# A nanobody against the helical face of FliT

The target was FliT, a flagellar protein from Gammaproteobacteria.

Target sequence: MSKPENHDKSITDQWISWKKILDASQQLVQLAEQKNWSRLERLQQDRDQLIEQFFLAQPHPELISKIQSDIKTICDQDRKIIQMVEKNREQLGAEAQRLKSMKNRIQQYVSTEKS

The site lay across its helices, where nonpolar side chains sat among charged ones. The binder was a 126-residue nanobody that approached it with its CDR2 and CDR3 loops.

Starting design: QVQLQESGGGLVQAGGSLRLSCAASGSTSSIKVMGWYRQAPGKEREFVAGILLNVFTSYADSVKGRFTISRDNAKNTVYLQMNSLKPEDTAVYYCAVSTKISFLGLIGVEKLWDYWGQGTQVTVSS

Predicted structure:
């Protein structure tokens, strides 16, 4: 355990903060797979705050290669999440349009029978 | 408000190189992500490359290994070095910036980009 005092603590603190972003990103995939959209939205907001706070300071040079690799992984995960969200919106939109068409036909029958 | 001005486009033979520049002016201290998109005639605009802050880069698969994005914070300028150009790279190239730190900009989600340039034409002849 050799460390320059503040240097080693700074690297460790940055890694701990970065790990929280990695963990949140993995959980976002799980929530999307579970279709838990409300929790996904809240966790996405929390991750955005963690990311913003992490990048207030320049990342330590020793962490940059790892962070770049992790960003690539997170980007791949986020692409999959977006695809899941878009498929869900398209399915709900199709169901809503079908229900609207049924309501219009039922109301037309009701109006015709009363006349 | 941020204003973006692209430059460096033109006509080049296949296999050649070009360097695009995009200078930002206005409220530039808020810029977190800068990137490049391109649009070929009759096609949708597509993500080319992005850079978060000054260090973390992302590229479309079609340009990896040939294009390099970089940023000069002192000049508020993003560059796209385009090497080994192909006729398929012919397009209008657009600069874009986001004031939000988000990985979604690095994967080409267009709605996250707050400001866009007017574009510069790149034409690669065979």
């Amino acid at each position: 355990m050799s460390k320059p005092e503040n240097h080693d603590k700074s690297i460790t603190d940055q890694w701990i903060s970065w790990k929280k972003i990695l963990d949140a990103s993995q959980q976002l995939v799980q929530l999307a797979e579970q279709k838990n959209w409300s929790r996904l939205e809240r966790l996405q907001q929390d991750r955005d705050q963690l990311i913003e706070q992490f990048f207030l300071a320049q990342p330590h040079p020793e962490l940059i290669s790892k962070i770049q690799s992790d960003i690539k992984t997170i980007c791949d995960q986020d692409r999959k999440i977006i695809q899941m969200v878009e498929k869900n919106r398209e399915q709900l939109g199709a169901e809503a349009q079908r229900l609207k068409s049924m309501k219009n036909r039922i109301q037309q029958y009701v109006s015709t029978e009363k006349s | 408000q941020v204003q973006l001005q692209e430059s460096g486009g033109g006509l080049v033979q296949a296999g050649g190189s070009l360097r695009l520049s995009c200078a930002a002016s206005g409220s530039t201290s808020s810029i977190k992500v800068m990137g490049w998109y391109r649009q070929a005639p009759g096609k949708e605009r597509e993500f080319v490359a992005g850079i978060l802050l000054n260090v973390f880069t992302s590229y479309a698969d079609s340009v990896k290994g040939r294009f390099t994005i970089s940023r000069d914070n002192a000049k508020n300028t993003v560059y796209l070095q385009m090497n080994s150009l192909k006729p398929e790279d012919t397009a209008v190239y657009y600069c874009a910036v986001s004031t939000k730190i988000s990985f979604l900009g690095l994967i080409g989600v267009e709605k996250l980009w707050d400001y866009w340039g007017q574009g510069t034409q790149v034409t690669v002849s065979s």

All structures and effects on binding described here are a prediction model's presumably sensible guesses, and none was measured. Each step made substitutions in the template, the best binder so far, and was compared with it. Numbering is sequential along each chain, with no antibody scheme applied.

## The nonpolar patch around target I51 and F55

Step 1 combined L53G in CDR2 with I101P and F103Y in CDR3. L53 had rested on target F55, I101 on target I51 and F55, and F103 on target W18, I51, I71 and I74. Predicted binding was far weaker, and the complex could not be modelled with confidence. Glycine removes a side chain, proline restricts the backbone and tyrosine adds polarity, so any of them could have disturbed the fit.

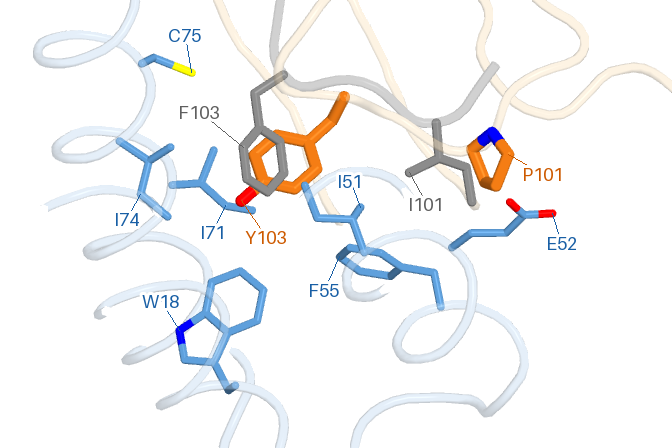
Binder substitutions F103Y and I101P near target W18, I51, F55 and I71, with old side chains gray, new ones orange and target residues blue. Here and below, any dashes link polar atoms that lie close in one sampled model; only those that persist from model to model count as bonds in the text.

Step 2 tried F103Y with S58N and L104K. Alongside F103's nonpolar contacts, S58 had grazed target R79 and L104 had lain against target D78. The variant scored below the template. In a shifted pose, Y103 hydrogen-bonded to target R47 and D78 but left W18 and I71, K104 formed a salt bridge with target D48, and N58 brushed target K72 and C75. The new polar bonds apparently did not repay the lost packing.

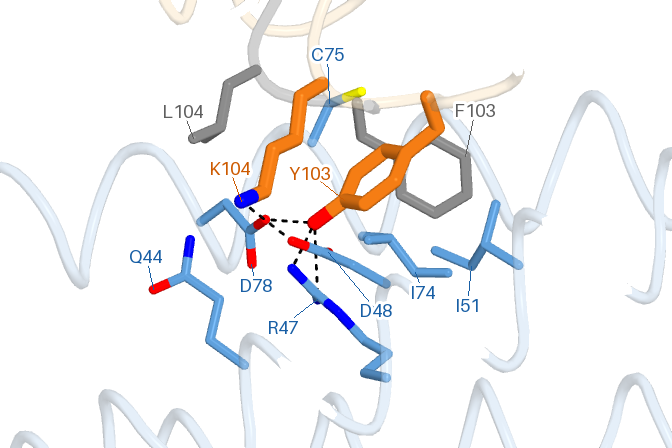
Binder F103Y and L104K with target R47, D48, I51 and D78.

Step 3 made F103L, L106Q and I107W, all in CDR3. F103 had occupied the nonpolar patch, L106 had skimmed target I71, C75 and R79, and I107 had packed against target C75, D78 and R79. This was a much poorer predicted binder. No reliable pose emerged, leaving the cause unresolved.

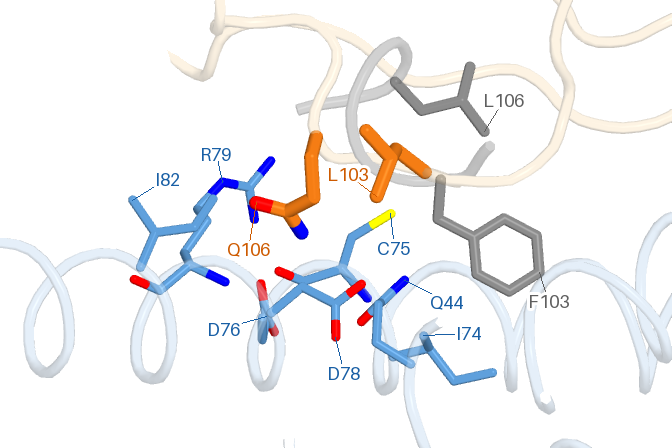
Binder F103L and L106Q, laid onto the earlier design's pose, near target I74, C75, D78 and R79.

Step 4 brought together V55I, I101Q and F103W. Binder V55 had touched target I64, while I101 and F103 shared target I51. Predicted affinity decreased sharply. Binder I55 added a contact with target Q58, and W103 reached target F55 but lost I74. Q101 only grazed its neighbours, so weaker packing there may have contributed.

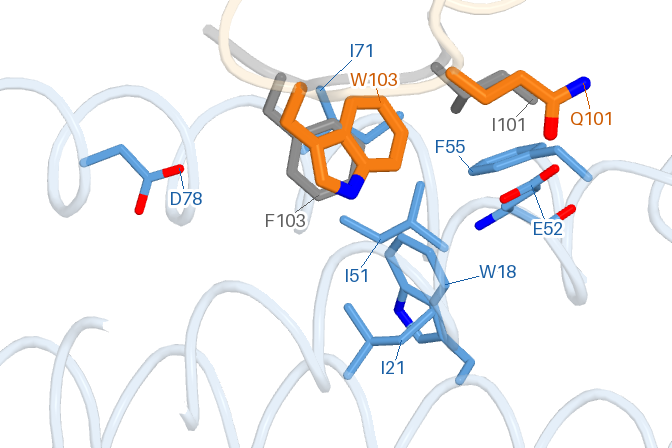
Binder F103W and I101Q with target W18, I51, F55 and I71.

## The two loops along target Q68 to D78

Step 5 changed only T57I, at a residue whose backbone had hydrogen-bonded to target Q68. The design underperformed in silico. I57 found no stable contact, and a backbone bond to Q68 came from binder V55 instead. The added nonpolar surface seemingly had nothing to bury against.

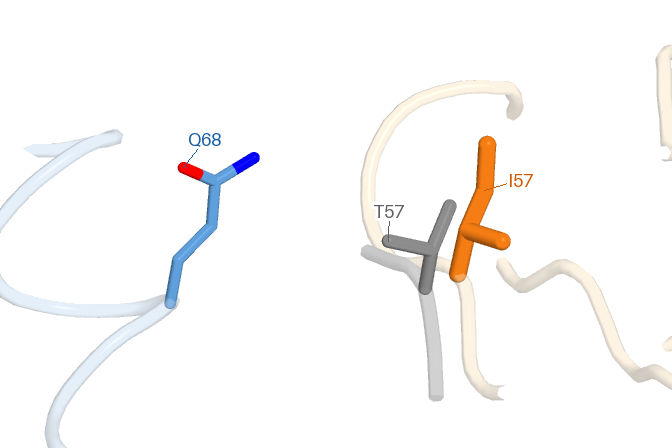
Binder T57I beside target Q68.

In step 6, I101T replaced the isoleucine that lay on target I51 and F55. Predicted binding was weaker. Threonine kept both contacts, but binder L104 came away from target D78. A smaller, more polar side chain probably covered the patch less well.

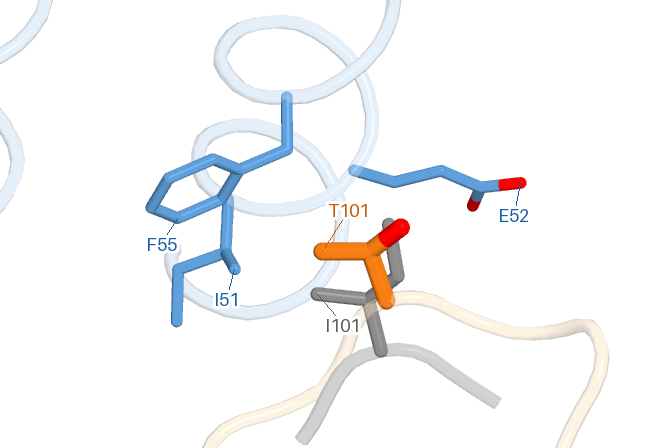
Binder I101T with target I51, E52 and F55.

Step 7 shrank three side chains through F56V, F103L and L104V. Binder F56 had spanned target F55, P59, I67, Q68 and I71, F103 had covered the adjoining patch, and L104 had met target D78. The variant scored far below the template. As the pose moved, V56 retained only target F55 and I71, L103 lost target W18, and V104 scarcely reached D78. Nonpolar character without the original bulk appeared insufficient.

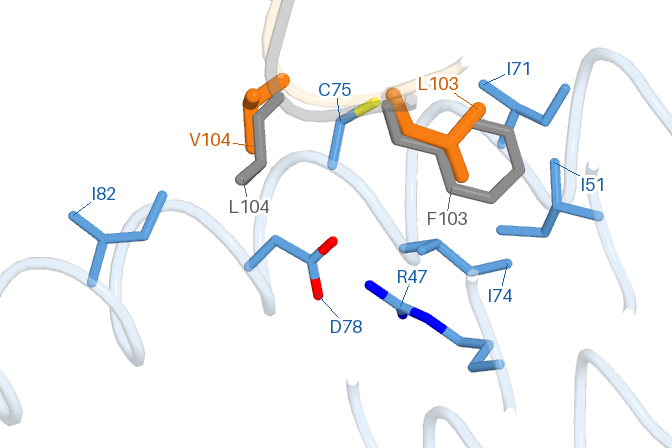
Binder F103L and L104V with target I51, I71, I74 and D78.

Step 8 isolated F56D, replacing that same widely contacting CDR2 ring. Predicted affinity decreased. D56 still met target Q68 and I71 but gave up F55, P59 and I67, although binder V55 picked up P59 and a backbone bond to Q68. A short, charged group was presumably a poor cover for this largely nonpolar surface.

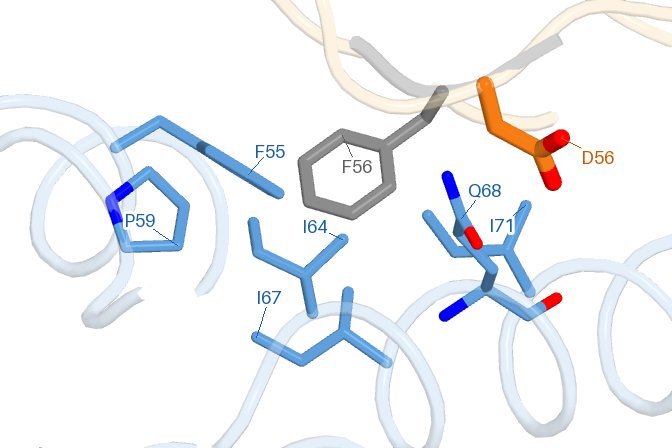
Binder F56D with target F55, P59, I67, Q68 and I71.

Step 9 combined F103N, L104Y and L106V, where the old residues had touched the target's nonpolar patch, D78 and, lightly, the area around C75. The result was a poorer predicted binder, docked differently. N103 had no lasting contact, Y104 lay on target I71, and V106 grazed target I82. Losing the ring at 103 may have let the loop settle elsewhere.

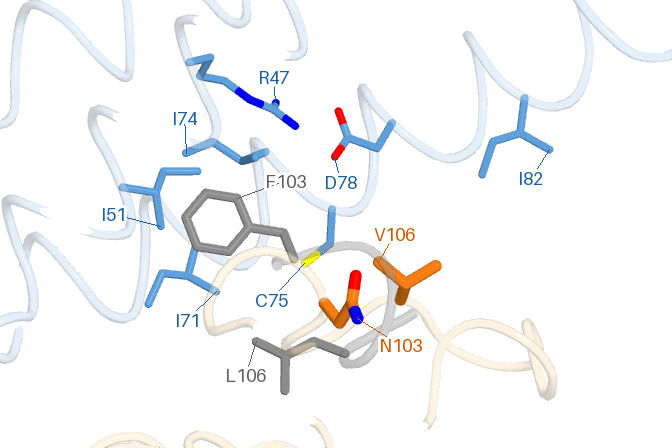
Binder F103N and L106V with target I51, I71, I74 and I82.

## CDR2 and the surface from target F55 to R79

Step 10 made V55T, T57N and S58E. Binder V55 had packed on target I64, T57 had bonded through its backbone to target Q68, and S58 had just reached target R79. The variant outperformed the template in silico and replaced it. E58 formed salt bridges with target K72 and R79 and packed against C75, while T55 and N57 made only glancing contacts. An acid between basic residues was the likeliest source of the gain, though it was not tested alone.

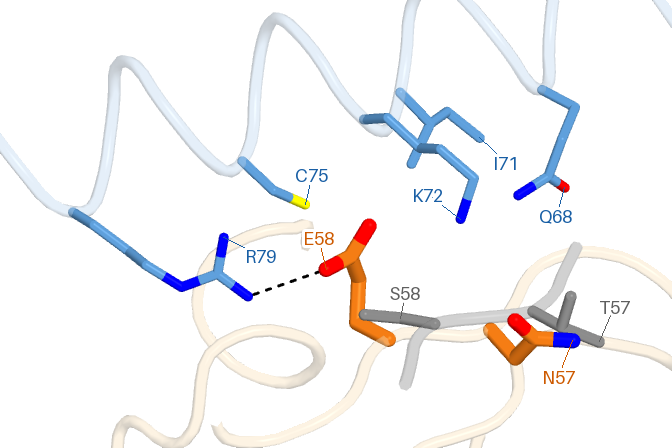
Binder S58E and T57N with target Q68, K72, C75 and R79.

Step 11 introduced F56R, Y59E and S102M. Binder F56 had covered the surface from target F55 to I71, whereas Y59 and S102 had only brushed target R79 and D48, respectively. Predicted affinity dropped steeply, with no dependable pose. A charge at 56 was a plausible culprit, given F56D, but the other substitutions could not be cleared.

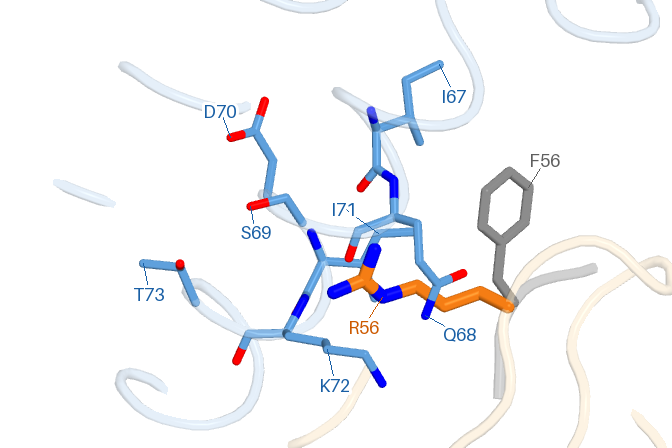
Binder F56R, laid onto the earlier design's pose, near target I67, Q68, I71 and K72.

Step 12 tested L52F, K100I and I107N. Binder L52 had leaned on target F55, K100 had grazed target E52, and I107 had lain across target C75, D78 and R79. Predicted binding was much weaker. F52 kept its contact, I100 had none that persisted, and N107 held only target C75, with a hydrogen bond to its backbone. Binder I101 also lost target F55, and E58 lost C75, suggesting that packing had loosened across both loops.

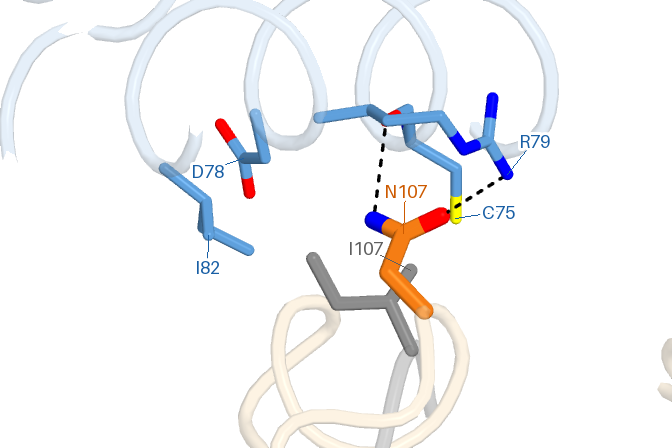
Binder I107N with target C75, D78, R79 and I82.

Step 13 combined F56V, K100N and I107Y, replacing the CDR2 ring, the lysine near target E52 and the isoleucine over target C75, D78 and R79. It underperformed badly in silico. The pose shifted, leaving V56 only a trace of contact with target I71, N100 without a steady partner, and Y107 on target K72 and C75. Again, a smaller residue at 56 seemed unable to cover the same ground.

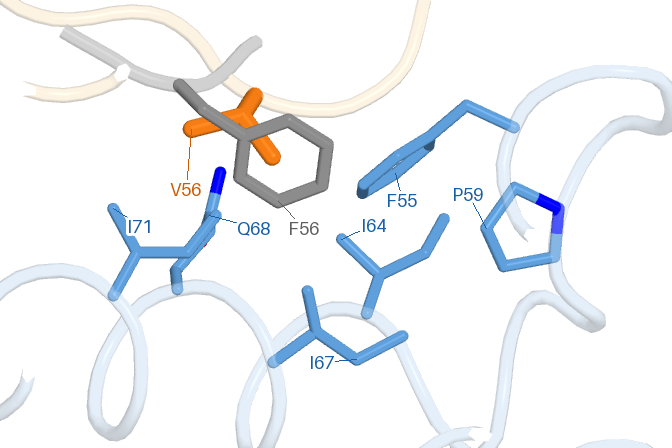
Binder F56V with target F55, P59, I67, Q68 and I71.

Step 14 was N57R alone, at a residue in light contact with target Q68 and K72. It scored below the template. In the displaced pose, R57 merely brushed target Q58. Binder K32 gained a salt bridge to target E52, but E58 lost its bridge to target K72. A long, positive side chain may have been unwelcome so near that lysine.

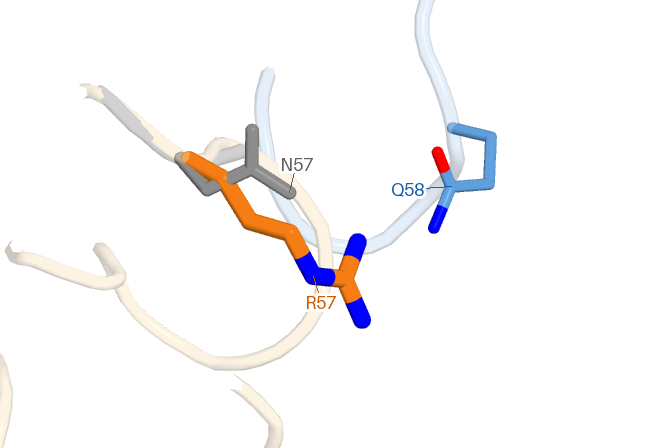
Binder N57R near target Q58, with the old binder laid onto the new pose.

Step 15 made T55I, N57S and K100R. All had been marginal contacts: T55 with target I64 and Q68, N57 with target Q68 and K72, and K100 with target E52. Predicted affinity increased, and this became the template. Binder I55 packed on target F55 and bonded through its backbone to Q68, S57 made no steady contact, and R100 still only grazed E52. Binder F56 traded target F55, P59 and I67 for K72. Like charges also drew close, with binder E58 near target D76 and binder K64 near target K72. Packing by I55 may have helped, although isoleucine there had not rescued step 4.

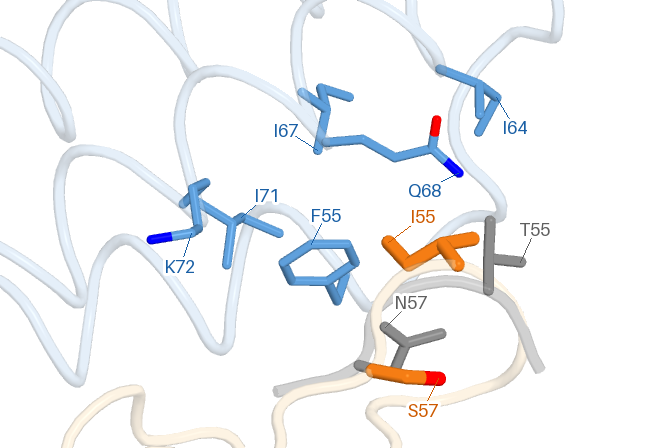
Binder T55I and N57S with target F55, I64, Q68 and K72.

## The edges of CDR2 and CDR3

Step 16 combined I55V, E58S and G105D. Binder I55 had engaged target F55 and Q68, E58 had formed a salt bridge with target R79, and G105 had no regular partner. The design was a poorer predicted binder. V55 kept the backbone bond but packed on target P59 instead of F55, and neither S58 nor D105 held a contact. The missing salt bridge probably accounted for part of the loss.

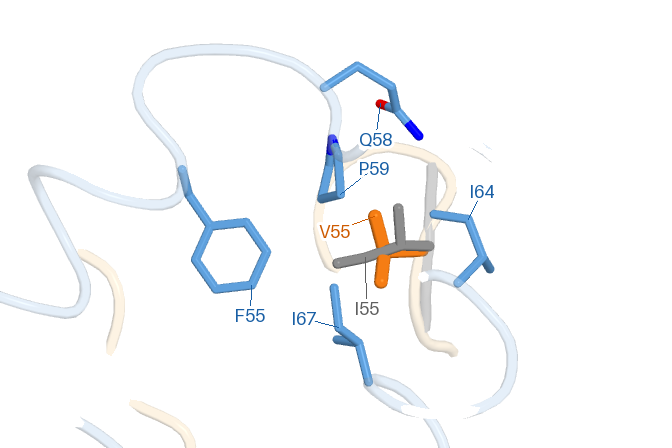
Binder I55V near target F55, P59 and I64, with the old binder laid onto the new pose.

Step 17 made the single substitution G105L, at a CDR3 glycine with no steady target contact. Predicted binding was far stronger, and the variant became the template. L105 had no steady contact either, so the contacts did not explain the gain. Leucine may have restrained a flexible loop in a useful shape.

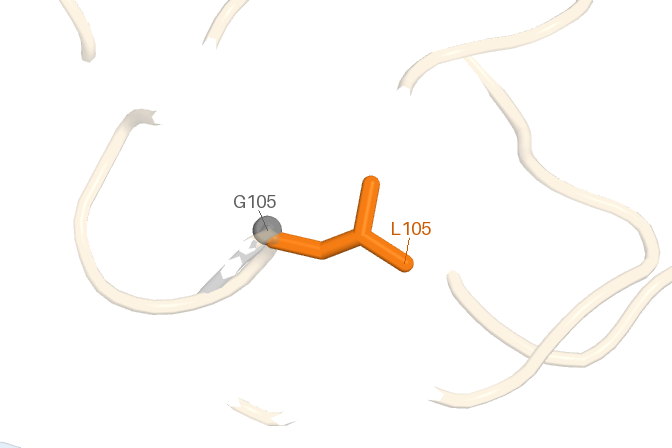
Binder G105L, with no target residue close enough to be drawn.

Step 18 tried E58I, I101W and L106M. Binder E58 had bridged target K72 and R79, I101 had packed on target I51, E52 and F55 with a backbone bond to E52, and L106 had rested on target C75. Predicted affinity decreased. I58 packed on target I71, K72 and C75, W101 kept the packing without the bond, and M106 only skimmed C75 and R79. Binder I55 also lost its bond to target Q68. The added nonpolar contacts apparently did not make up for the lost polar ones.

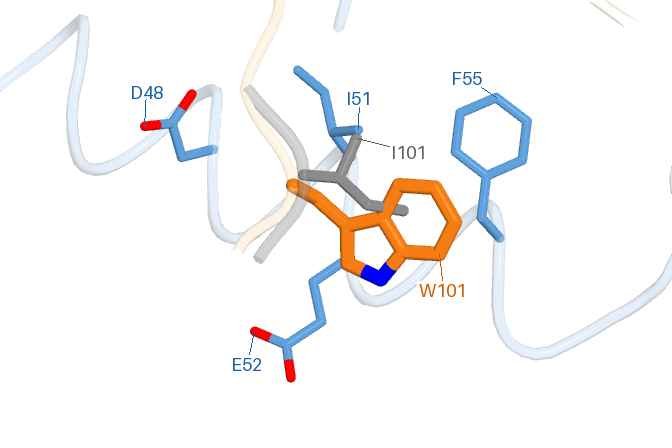
Binder I101W with target D48, I51, E52 and F55.

## The whole interface

The best design came from step 17 and carried V55I, T57S, S58E, K100R and G105L relative to the start. It was a far better predicted binder than the starting nanobody, with a confidently modelled interface.

Final design: QVQLQESGGGLVQAGGSLRLSCAASGSTSSIKVMGWYRQAPGKEREFVAGILLNIFSEYADSVKGRFTISRDNAKNTVYLQMNSLKPEDTAVYYCAVSTRISFLLLIGVEKLWDYWGQGTQVTVSS

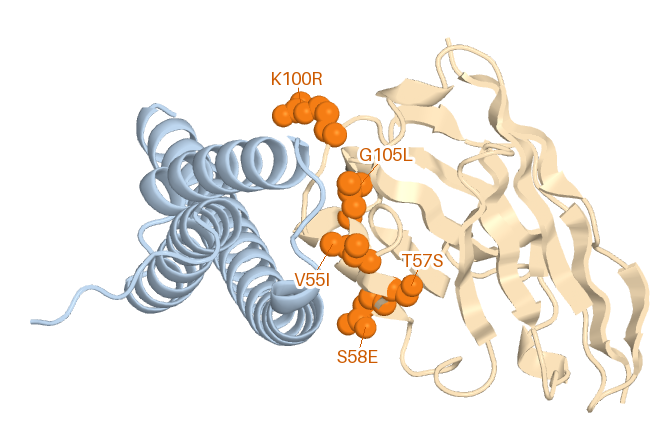
The final complex, with the target pale blue, the binder pale orange and side chains that differ from the start as orange spheres.

The predictions favored nonpolar cover for the target's nonpolar face: binder L52, L53 and I55 on target F55, I101 on target I51 and F55, and F103 on target I51, I71 and I74. Binder F56 lay against target Q68, I71 and K72, while L104, L106 and I107 covered the area around target C75 and D78. Single substitutions supported keeping F56 and I101. Every variant lacking F103 scored lower, but each carried other changes too.

Around that core, the predictions favored glutamate at binder 58, facing target K72 and R79, and a small polar residue at 57. The best model also had backbone bonds from binder I55 to target Q68 and from I101 to target E52, plus a hydrogen bond from S102 to target D48. Leucine at 105 gave the only large gain in predicted binding from a single substitution, despite making no steady contact. The predictions argued against charge or reduced bulk at 56, polar residues at 101, isoleucine or arginine at 57, and trading core packing for new polar bonds.